# Fitting a minibinder to a DUF1579 protein

The surface covered by this binder is a stretch of beta strands and their connecting loops, where aromatic side chains lie among charged and polar ones. It belongs to a DUF1579 domain-containing protein from Alphaproteobacteria.

Target sequence: MKSTITLAATMLALLPTLATNAQDNAPPKTVCQTDPGFRQFDFWLGDWKVTDNATGKYVGNNKITAIEGECVVLEEWTGLEGSTGKSVNYYNPVNGKWRQLWLSAGAYAIDYEGGIKDGKMVLEGTIWYYAAKKEFPFRGTWTPNEDGSVRQYFEQFDPSDNSWKAWADGTYVKS

Starting minibinder, 63 residues: PLYFVRGLLRRLERLSDSGDINDEEARYMRKLERILENSDKFNDDEIAEAAAEAMEALSESKR

Predicted structure:
């Protein structure tokens, strides 16, 4: 009996070690989880059903997640007829801007930057068409609505008449 | 990018109505019409590529 108590006291040194390991696999919070600048695009997080505003037709699903310690907003698009694409979105606290790079296994890429303007995410940059070997100024606007939906409005600059033309206009509703 | 296709198509239709459309532009007008009539049968990449080709044809015109 007394020898067993002594062995139990020896095992006390192991108990604190095992208890402190209960936090293993839990990553520490990052600056991206705590700095409000990194959270400005959180209204876009979720699993979305997307419709085209001109036709009212369903055009795809979009899965938007925060990854890499919440420093990256990842978009995973699945459209009609096997269309897919991804974007990486991030806030740069050094220059105060958001940036998105959109890529698909398809015909074009988009790279643009900006930030919150009047409660909307506004990104402006370039679309590159692979086959045409052309680029144009390109602008995207994400508007969070009070009902939790998001409008995504894209425009392309037309240098022939010096104006912005609508490129896409969609509504995101949670799945 | 169906909005862009609609905008380009309206522009090409106006050129056709005025008699200012060339043969290459007329071919792209017909392609964009087919895409809009069958939009559920084209993916976004195919639609975007067709729109870019039509825009290139329009920008090469001497108007």
């Amino acid at each position: 009996m007394k020898s067993t108590i002594t062995l139990a006291a020896t095992m006390l040194a192991l108990l604190p070690t095992l208890a402190t390991n209960a936090q293993d696999n839990a990553p520490p919070k990052t600056v991206c989880q705590t700095d409000p600048g990194f959270r400005q695009f959180d209204f876009w997080l979720g699993d979305w059903k997307v419709t085209d505003n001109a036709t009212g037709k369903y055009v795809g699903n979009n899965k938007i997640t925060a990854i890499e310690g919440e420093c990256v907003v990842l978009e995973e698009w699945t459209g009609l007829e096997g269309s897919t694409g991804k974007s990486v979105n991030y806030y740069n606290p050094v220059n105060g801007k958001w940036r998105q790079l959109w890529l698909s296994a398809g015909a074009y890429a988009i790279d643009y930057e900006g930030g919150i303007k009047d409660g909307k995410m506004v990104l402006e940059g370039t679309i590159w068409y692979y086959a045409a070997k052309k680029e144009f100024p390109f602008r995207g606007t994400w508007t969070p609505n009070e009902d939790g939906s998001v409008r995504q409005y894209f425009e392309q600059f037309d240098p022939s008449d010096n104006s912005w033309k609508a490129w896409a206009d969609g509504t995101y509703v949670k799945s | 990018p169906l909005y862009f296709v609609r905008g380009l198509l309206r522009r090409l239709e106006r050129l056709s109505d005025s008699g200012d459309i060339n043969d290459e532009e007329a071919r792209y007008m017909r392609k964009l019409e087919r895409i809009l009539e069958n939009s559920d049968k084209f993916n976004d990449d195919e639609i975007a590529e067709a729109a870019a080709e039509a825009m290139e044809a329009l920008s090469e015109s001497k108007r």

The structures are computed rather than measured, as is every judgment of whether a mutation strengthens, weakens or maintains binding. Each design is made from, and compared with, the best design so far. Initially that is the starting sequence, which the model cannot place reliably on the target.

## Design 1: N43Y

Q: What does N43Y do in a binder loop?

A: Predicted binding is weaker, and the mutation is dropped. The binder finds no dependable position with either asparagine or the larger, aromatic tyrosine, so contacts cannot explain the result.

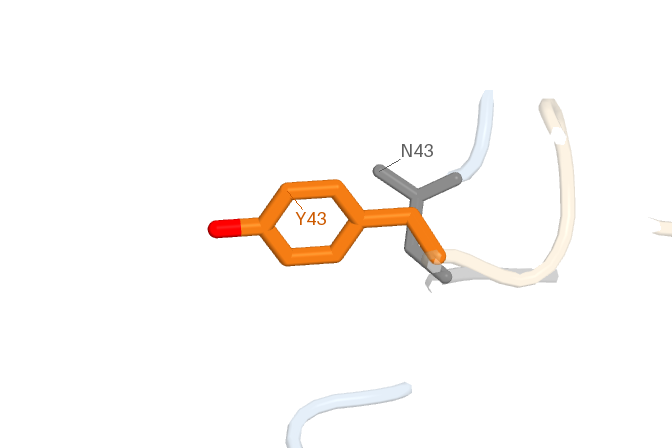
N43Y with the old binder laid onto the new pose, the old side chain gray and the new one orange; target residues, blue in close-ups, are too distant to appear here. Dashes in these pictures mark polar contacts in a single prediction; only those that persist from model to model count as bonds in the text.

## Design 2: Y3A and D44E

Q: What happens with Y3A in helix 1 and D44E in helix 3?

A: Predicted binding is much stronger, and both mutations are carried forward. The previously unsettled binder now has a defined position. Its A3 rests against target A166, W167 and A168, with a backbone hydrogen bond to W167, while its E44 hydrogen-bonds to target W77. Alanine may let the backbones approach, and glutamate reaches farther than aspartate, but their contributions cannot be separated.

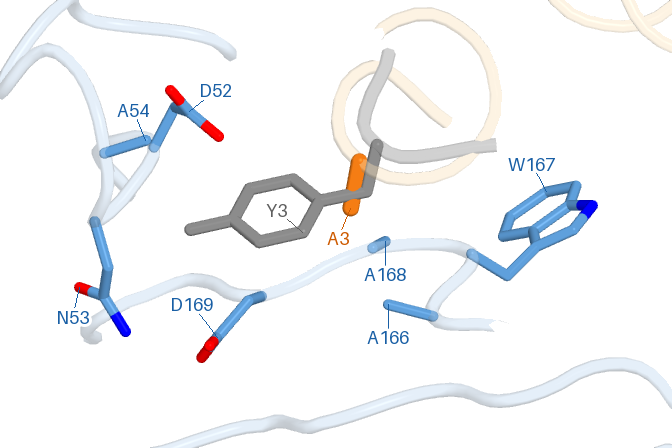
Y3A near target D52, A54 and A166 through D169.

## Design 3: D40L and D45P

Q: How does the binder respond to D40L in the loop and D45P in helix 3?

A: The pair is predicted to be very damaging. Binder D40 only grazes target L80 and E81, whereas D45 lies against target G106 and A107 and hydrogen-bonds to the A107 backbone. The mutant has no reliable placement. Proline cannot supply that side-chain bond and may distort the helix, though D40L could share the blame.

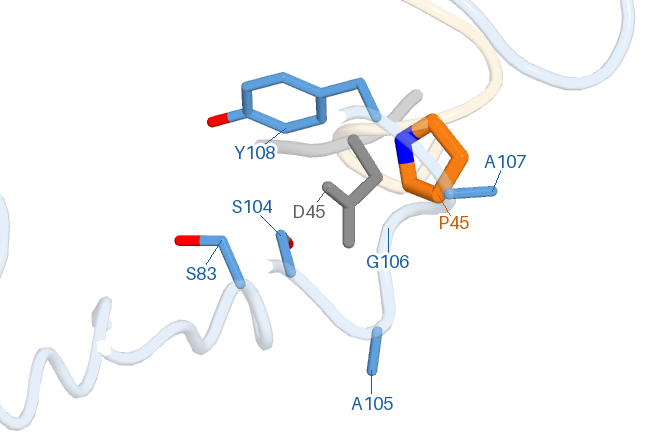
D45P beside target S83 and S104 through Y108.

## Design 4: F4I

Q: What comes of F4I, which swaps a ring in helix 1 for a branched side chain?

A: This design is far less likely to bind, by the model. Binder F4 touches target Q156 and W167. Isoleucine touches target A166 and W167 and keeps the backbone hydrogen bonds to both, but loses Q156, and binder L2 leaves target D52. The ring's shape and reach seem to matter beyond its hydrophobicity.

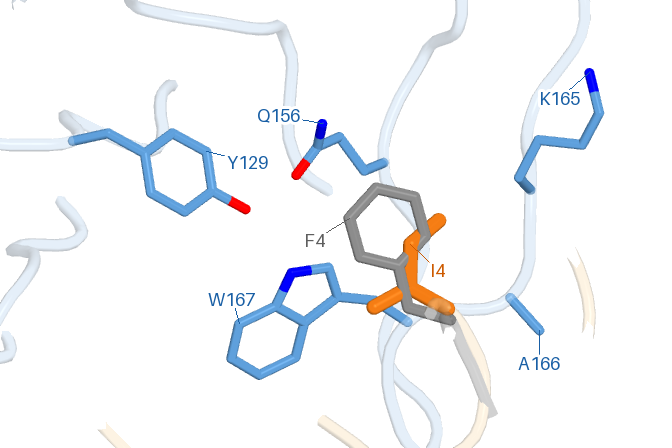
F4I among target Y129, Q156, A166 and W167.

## Design 5: P1S and F4V

Q: How do P1S and F4V affect the binder's N-terminal end?

A: The predicted effect is strongly negative. Binder P1 and F4 both lean on target W167, and with serine and valine there the model no longer settles on a position. Removing two rings probably leaves the tryptophan poorly covered, although neither mutation is tested alone.

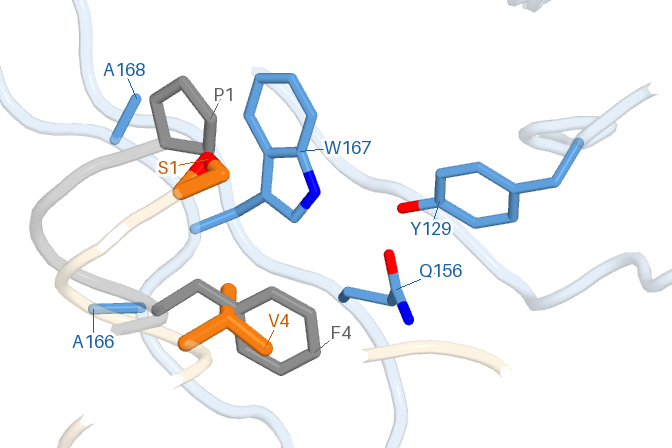
F4V and P1S near target Q156, A166 and W167.

## Design 6: L2R and D45Y

Q: What if L2R in helix 1 accompanies D45Y in helix 3?

A: Together they are predicted to diminish binding sharply. Beforehand, binder L2 touches target D52, and binder D45 bonds to the target A107 backbone. Afterward, placement is uncertain. Arginine could in principle pair with aspartate, but one or both bulky replacements may fit poorly.

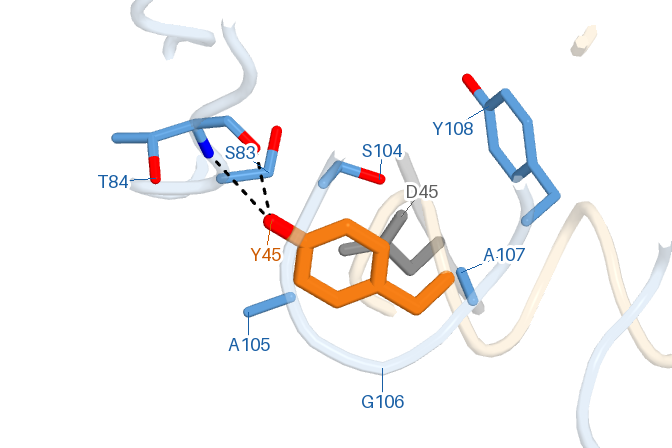
D45Y near target S83, T84 and S104 through Y108.

## Design 7: F4Y and D45Y

Q: What results from two tyrosines, F4Y and D45Y?

A: Predicted binding is much weaker. Binder Y4 keeps its backbone bonds but hydrogen-bonds to target Q156 instead of packing against it. Binder Y45 spreads over target S83, T84 and S104 through Y108, bonding to the backbone of T84 in place of A107. Broader contact apparently fails to replace the original fit, and either mutation could be responsible.

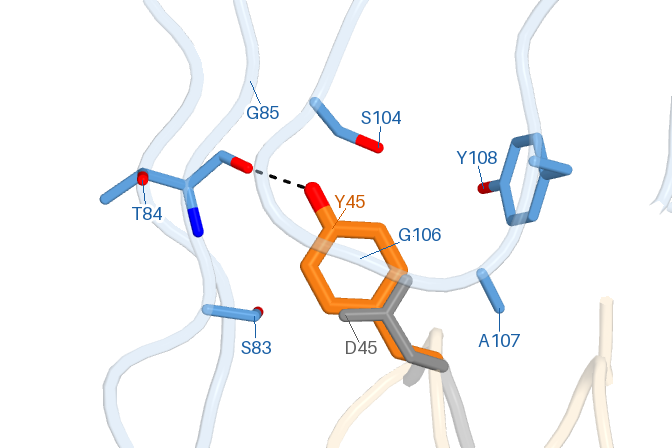
D45Y with target S83, T84, G85, A107 and Y108.

## Design 8: E44L

Q: How does a nonpolar replacement in helix 3, E44L, fare?

A: It is predicted to be damaging. Leucine rests against target W77 but cannot accept the hydrogen bond that glutamate does. Binder F4 also loses target Q156, and binder D45 loses its bond to target A107. The polar link to W77 may help align the wider interface.

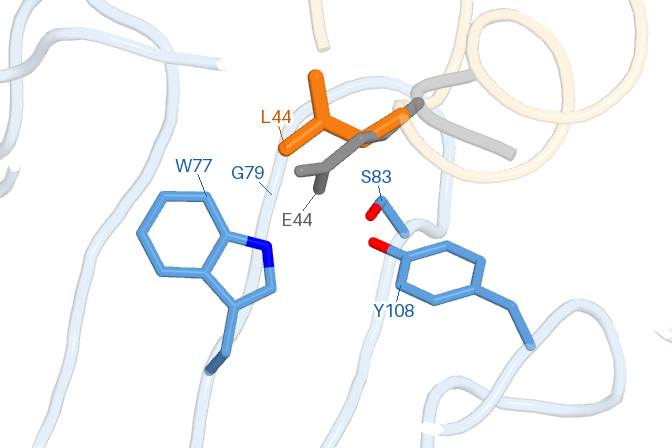
E44L beside target W77, G79, S83 and Y108.

## Design 9: L2E and D40E

Q: What is the effect of L2E in helix 1 with D40E in the loop?

A: The model finds binding far less likely. Where binder L2 touches target D52, glutamate brings one negative charge close to another. Binder E40 stays peripheral, brushing target K57, L80 and E81. Repulsion is the likelier cause, though it is not isolated, and new packing of binder E44 against target W77 and S83 does not compensate.

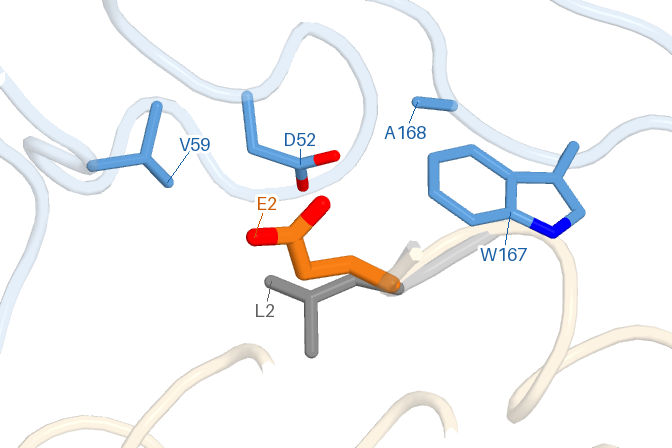
L2E near target D52, V59, W167 and A168.

## Design 10: R11N and M55V

Q: What follows from shortening side chains in helices 1 and 3 with R11N and M55V?

A: The predicted effect is negative. Binder R11's salt bridge with target D158 gives way to a hydrogen bond with target D161. Binder V55 keeps methionine's contact with target F136 and adds P159. Among other shifts, binder F4 and D45 lose their hydrogen bonds to target W167 and A107, respectively. The missing charge pair is a plausible cause, but valine may contribute.

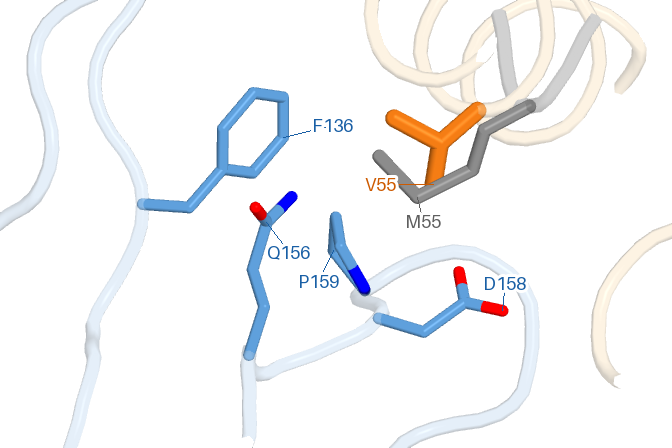
M55V beside target F136, Q156, D158 and P159.

## Design 11: A3V

Q: What does A3V, a small enlargement in helix 1, do?

A: It is predicted to diminish binding. Valine still touches target A166, W167 and A168, but binder residues 3 and 4 lose their backbone hydrogen bonds to that strand. The branched side chain probably holds the backbones apart, and gains elsewhere, including a bond from binder R11 to target S160, fall short.

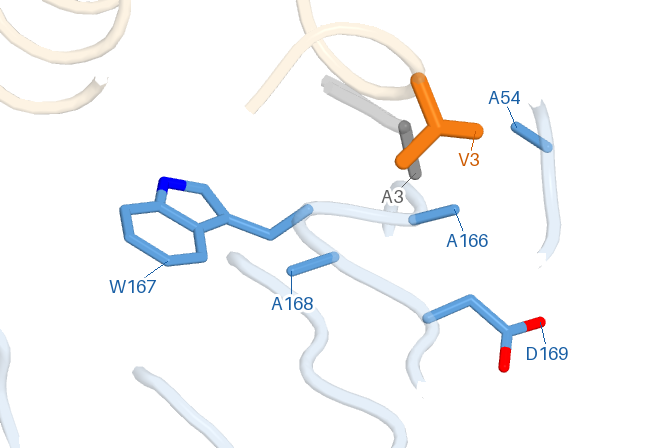
A3V against target A54 and A166 through D169.

## Design 12: F4S and S39W

Q: How does F4S in helix 1 combine with S39W in the loop?

A: Predicted binding is weaker. Binder S4 retains the backbone bonds and contact with target W167 but loses Q156. Binder W39 lies against target K57, Y58 and L80, a patch that serine hardly reaches. The decline is smaller than with F4I, so tryptophan may partly offset the missing phenylalanine.

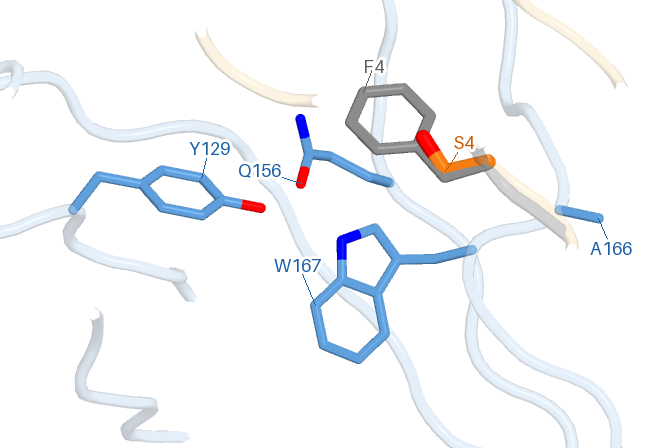
F4S among target Y129, Q156, A166 and W167.

## Design 13: N43S

Q: What changes with N43S in the loop before helix 3?

A: Predicted binding is about the same, and asparagine stays. Binder N43 hydrogen-bonds to the target E81 backbone, while serine only skims target L80, E81 and S83. That bond appears to contribute little.

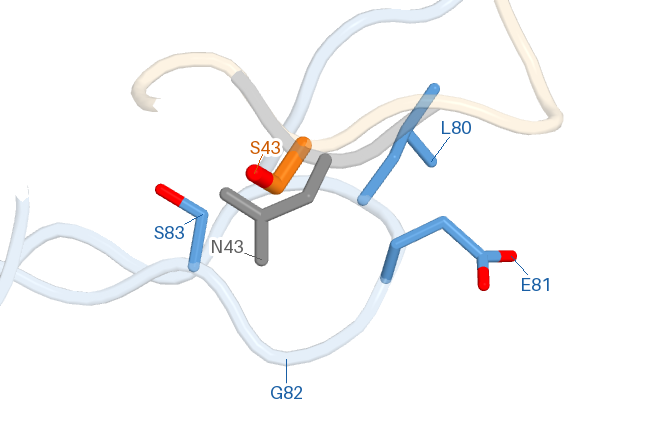
N43S beside target L80 through S83.

## Design 14: L2V and E44K

Q: What happens when L2V joins the charge reversal E44K?

A: The predicted effect is large and negative. Binder residue 2 moves from target D52 to A54 and T55. Lysine, unable to accept glutamate's hydrogen bond, makes only glancing contact with target W77 and its neighbors. Binder A3 also loses its packing against target A166 through A168, suggesting that one or both mutations displace the binder.

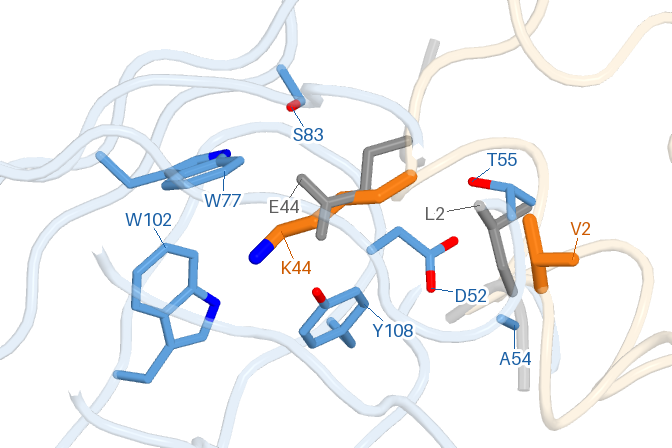
E44K and L2V with target D52, A54, T55, W77 and S83.

## Design 15: M55F

Q: How does an aromatic replacement in helix 3, M55F, fare?

A: It is predicted to boost binding and joins Y3A and D44E in the best design so far. Phenylalanine keeps methionine's contact with target F136 and also reaches target D158, while binder E44 gains packing against target W77. A broad, rigid ring may suit this aromatic neighbor better than flexible methionine or short valine.

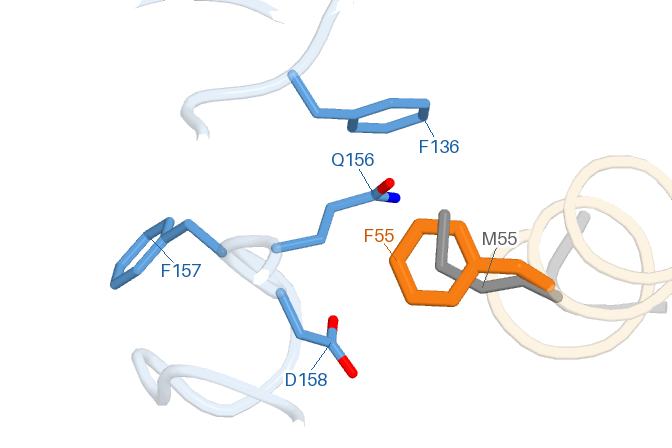
M55F beside target F136, Q156, F157 and D158.

## Design 16: A52V

Q: What does added bulk from A52V do in helix 3?

A: It is predicted to be tolerated, with no clear gain, so alanine stays. Both side chains rest against target Y129. There seems to be room for valine, but it finds no new partner.

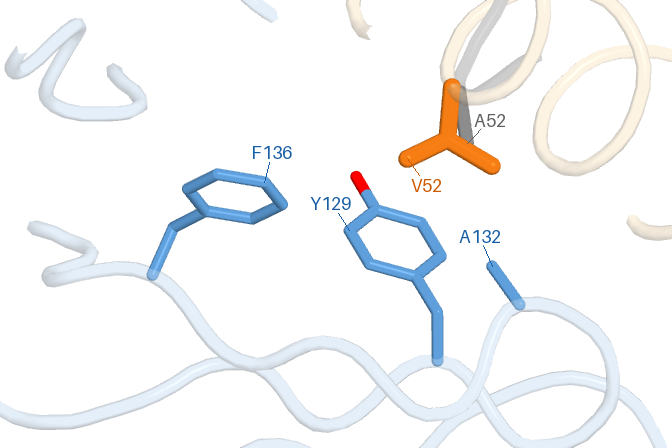
A52V near target Y129, A132 and F136.

## Design 17: V5A and N43S

Q: What comes of pairing V5A in helix 1 with N43S in the loop?

A: Predicted binding is essentially unchanged, and neither mutation is kept. Binder position 5 has no lasting target contact with either residue. Binder S43 touches target E81 but gives up asparagine's bond to that backbone and its contact with target S83. Binder R6 also leaves target A54. These contacts appear dispensable.

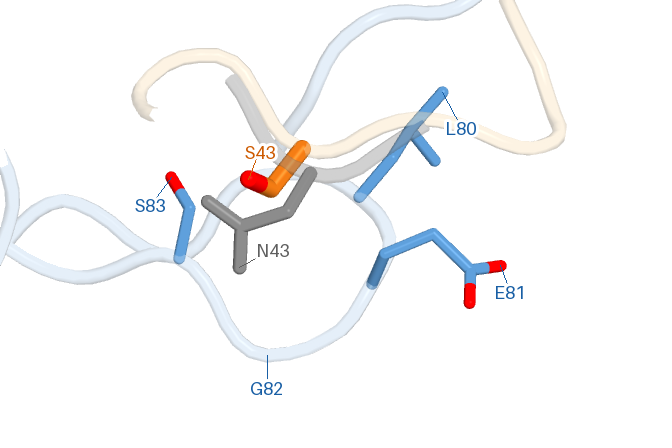
N43S alongside target L80, E81, G82 and S83.

## What this target wants from a binder

The best design overall is design 15, carrying Y3A, D44E and M55F. Its predicted binding is much stronger than that of the starting sequence, and its interface is modelled with confidence.

Final sequence: PLAFVRGLLRRLERLSDSGDINDEEARYMRKLERILENSDKFNEDEIAEAAAEAFEALSESKR

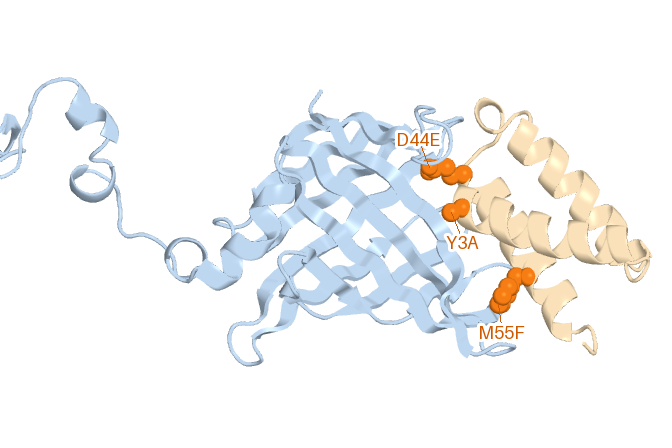
The final complex, with the target pale blue, the binder pale orange and the side chains from Y3A, D44E and M55F as orange spheres.

At the binder's N-terminal end, the predictions favor small A3 and aromatic F4, whose backbones bond to the target strand at A166 and W167. Binder P1 also covers W167, and uncharged L2 sits beside target D52. Binder R6 and R11 supply positive charges for salt bridges with target D52 and D158, respectively.

In helix 3, they favor hydrogen-bond acceptors: E44 for target W77 and S83, and D45 for the target A107 backbone. Farther along, they prefer aromatic F55 against target F136. Binder A48, E49 and E56 meet target Y108, A107 and K134, respectively, though these positions are untested. Modest substitutions at binder positions 5, 43 and 52 appear tolerated.

The predictions argue against enlarging binder A3, replacing F4 or making position 44 nonpolar. Less directly, because the evidence comes from paired mutations, they also discourage a charge at binder position 2, a positive charge at 44, and the loss of R11 or D45.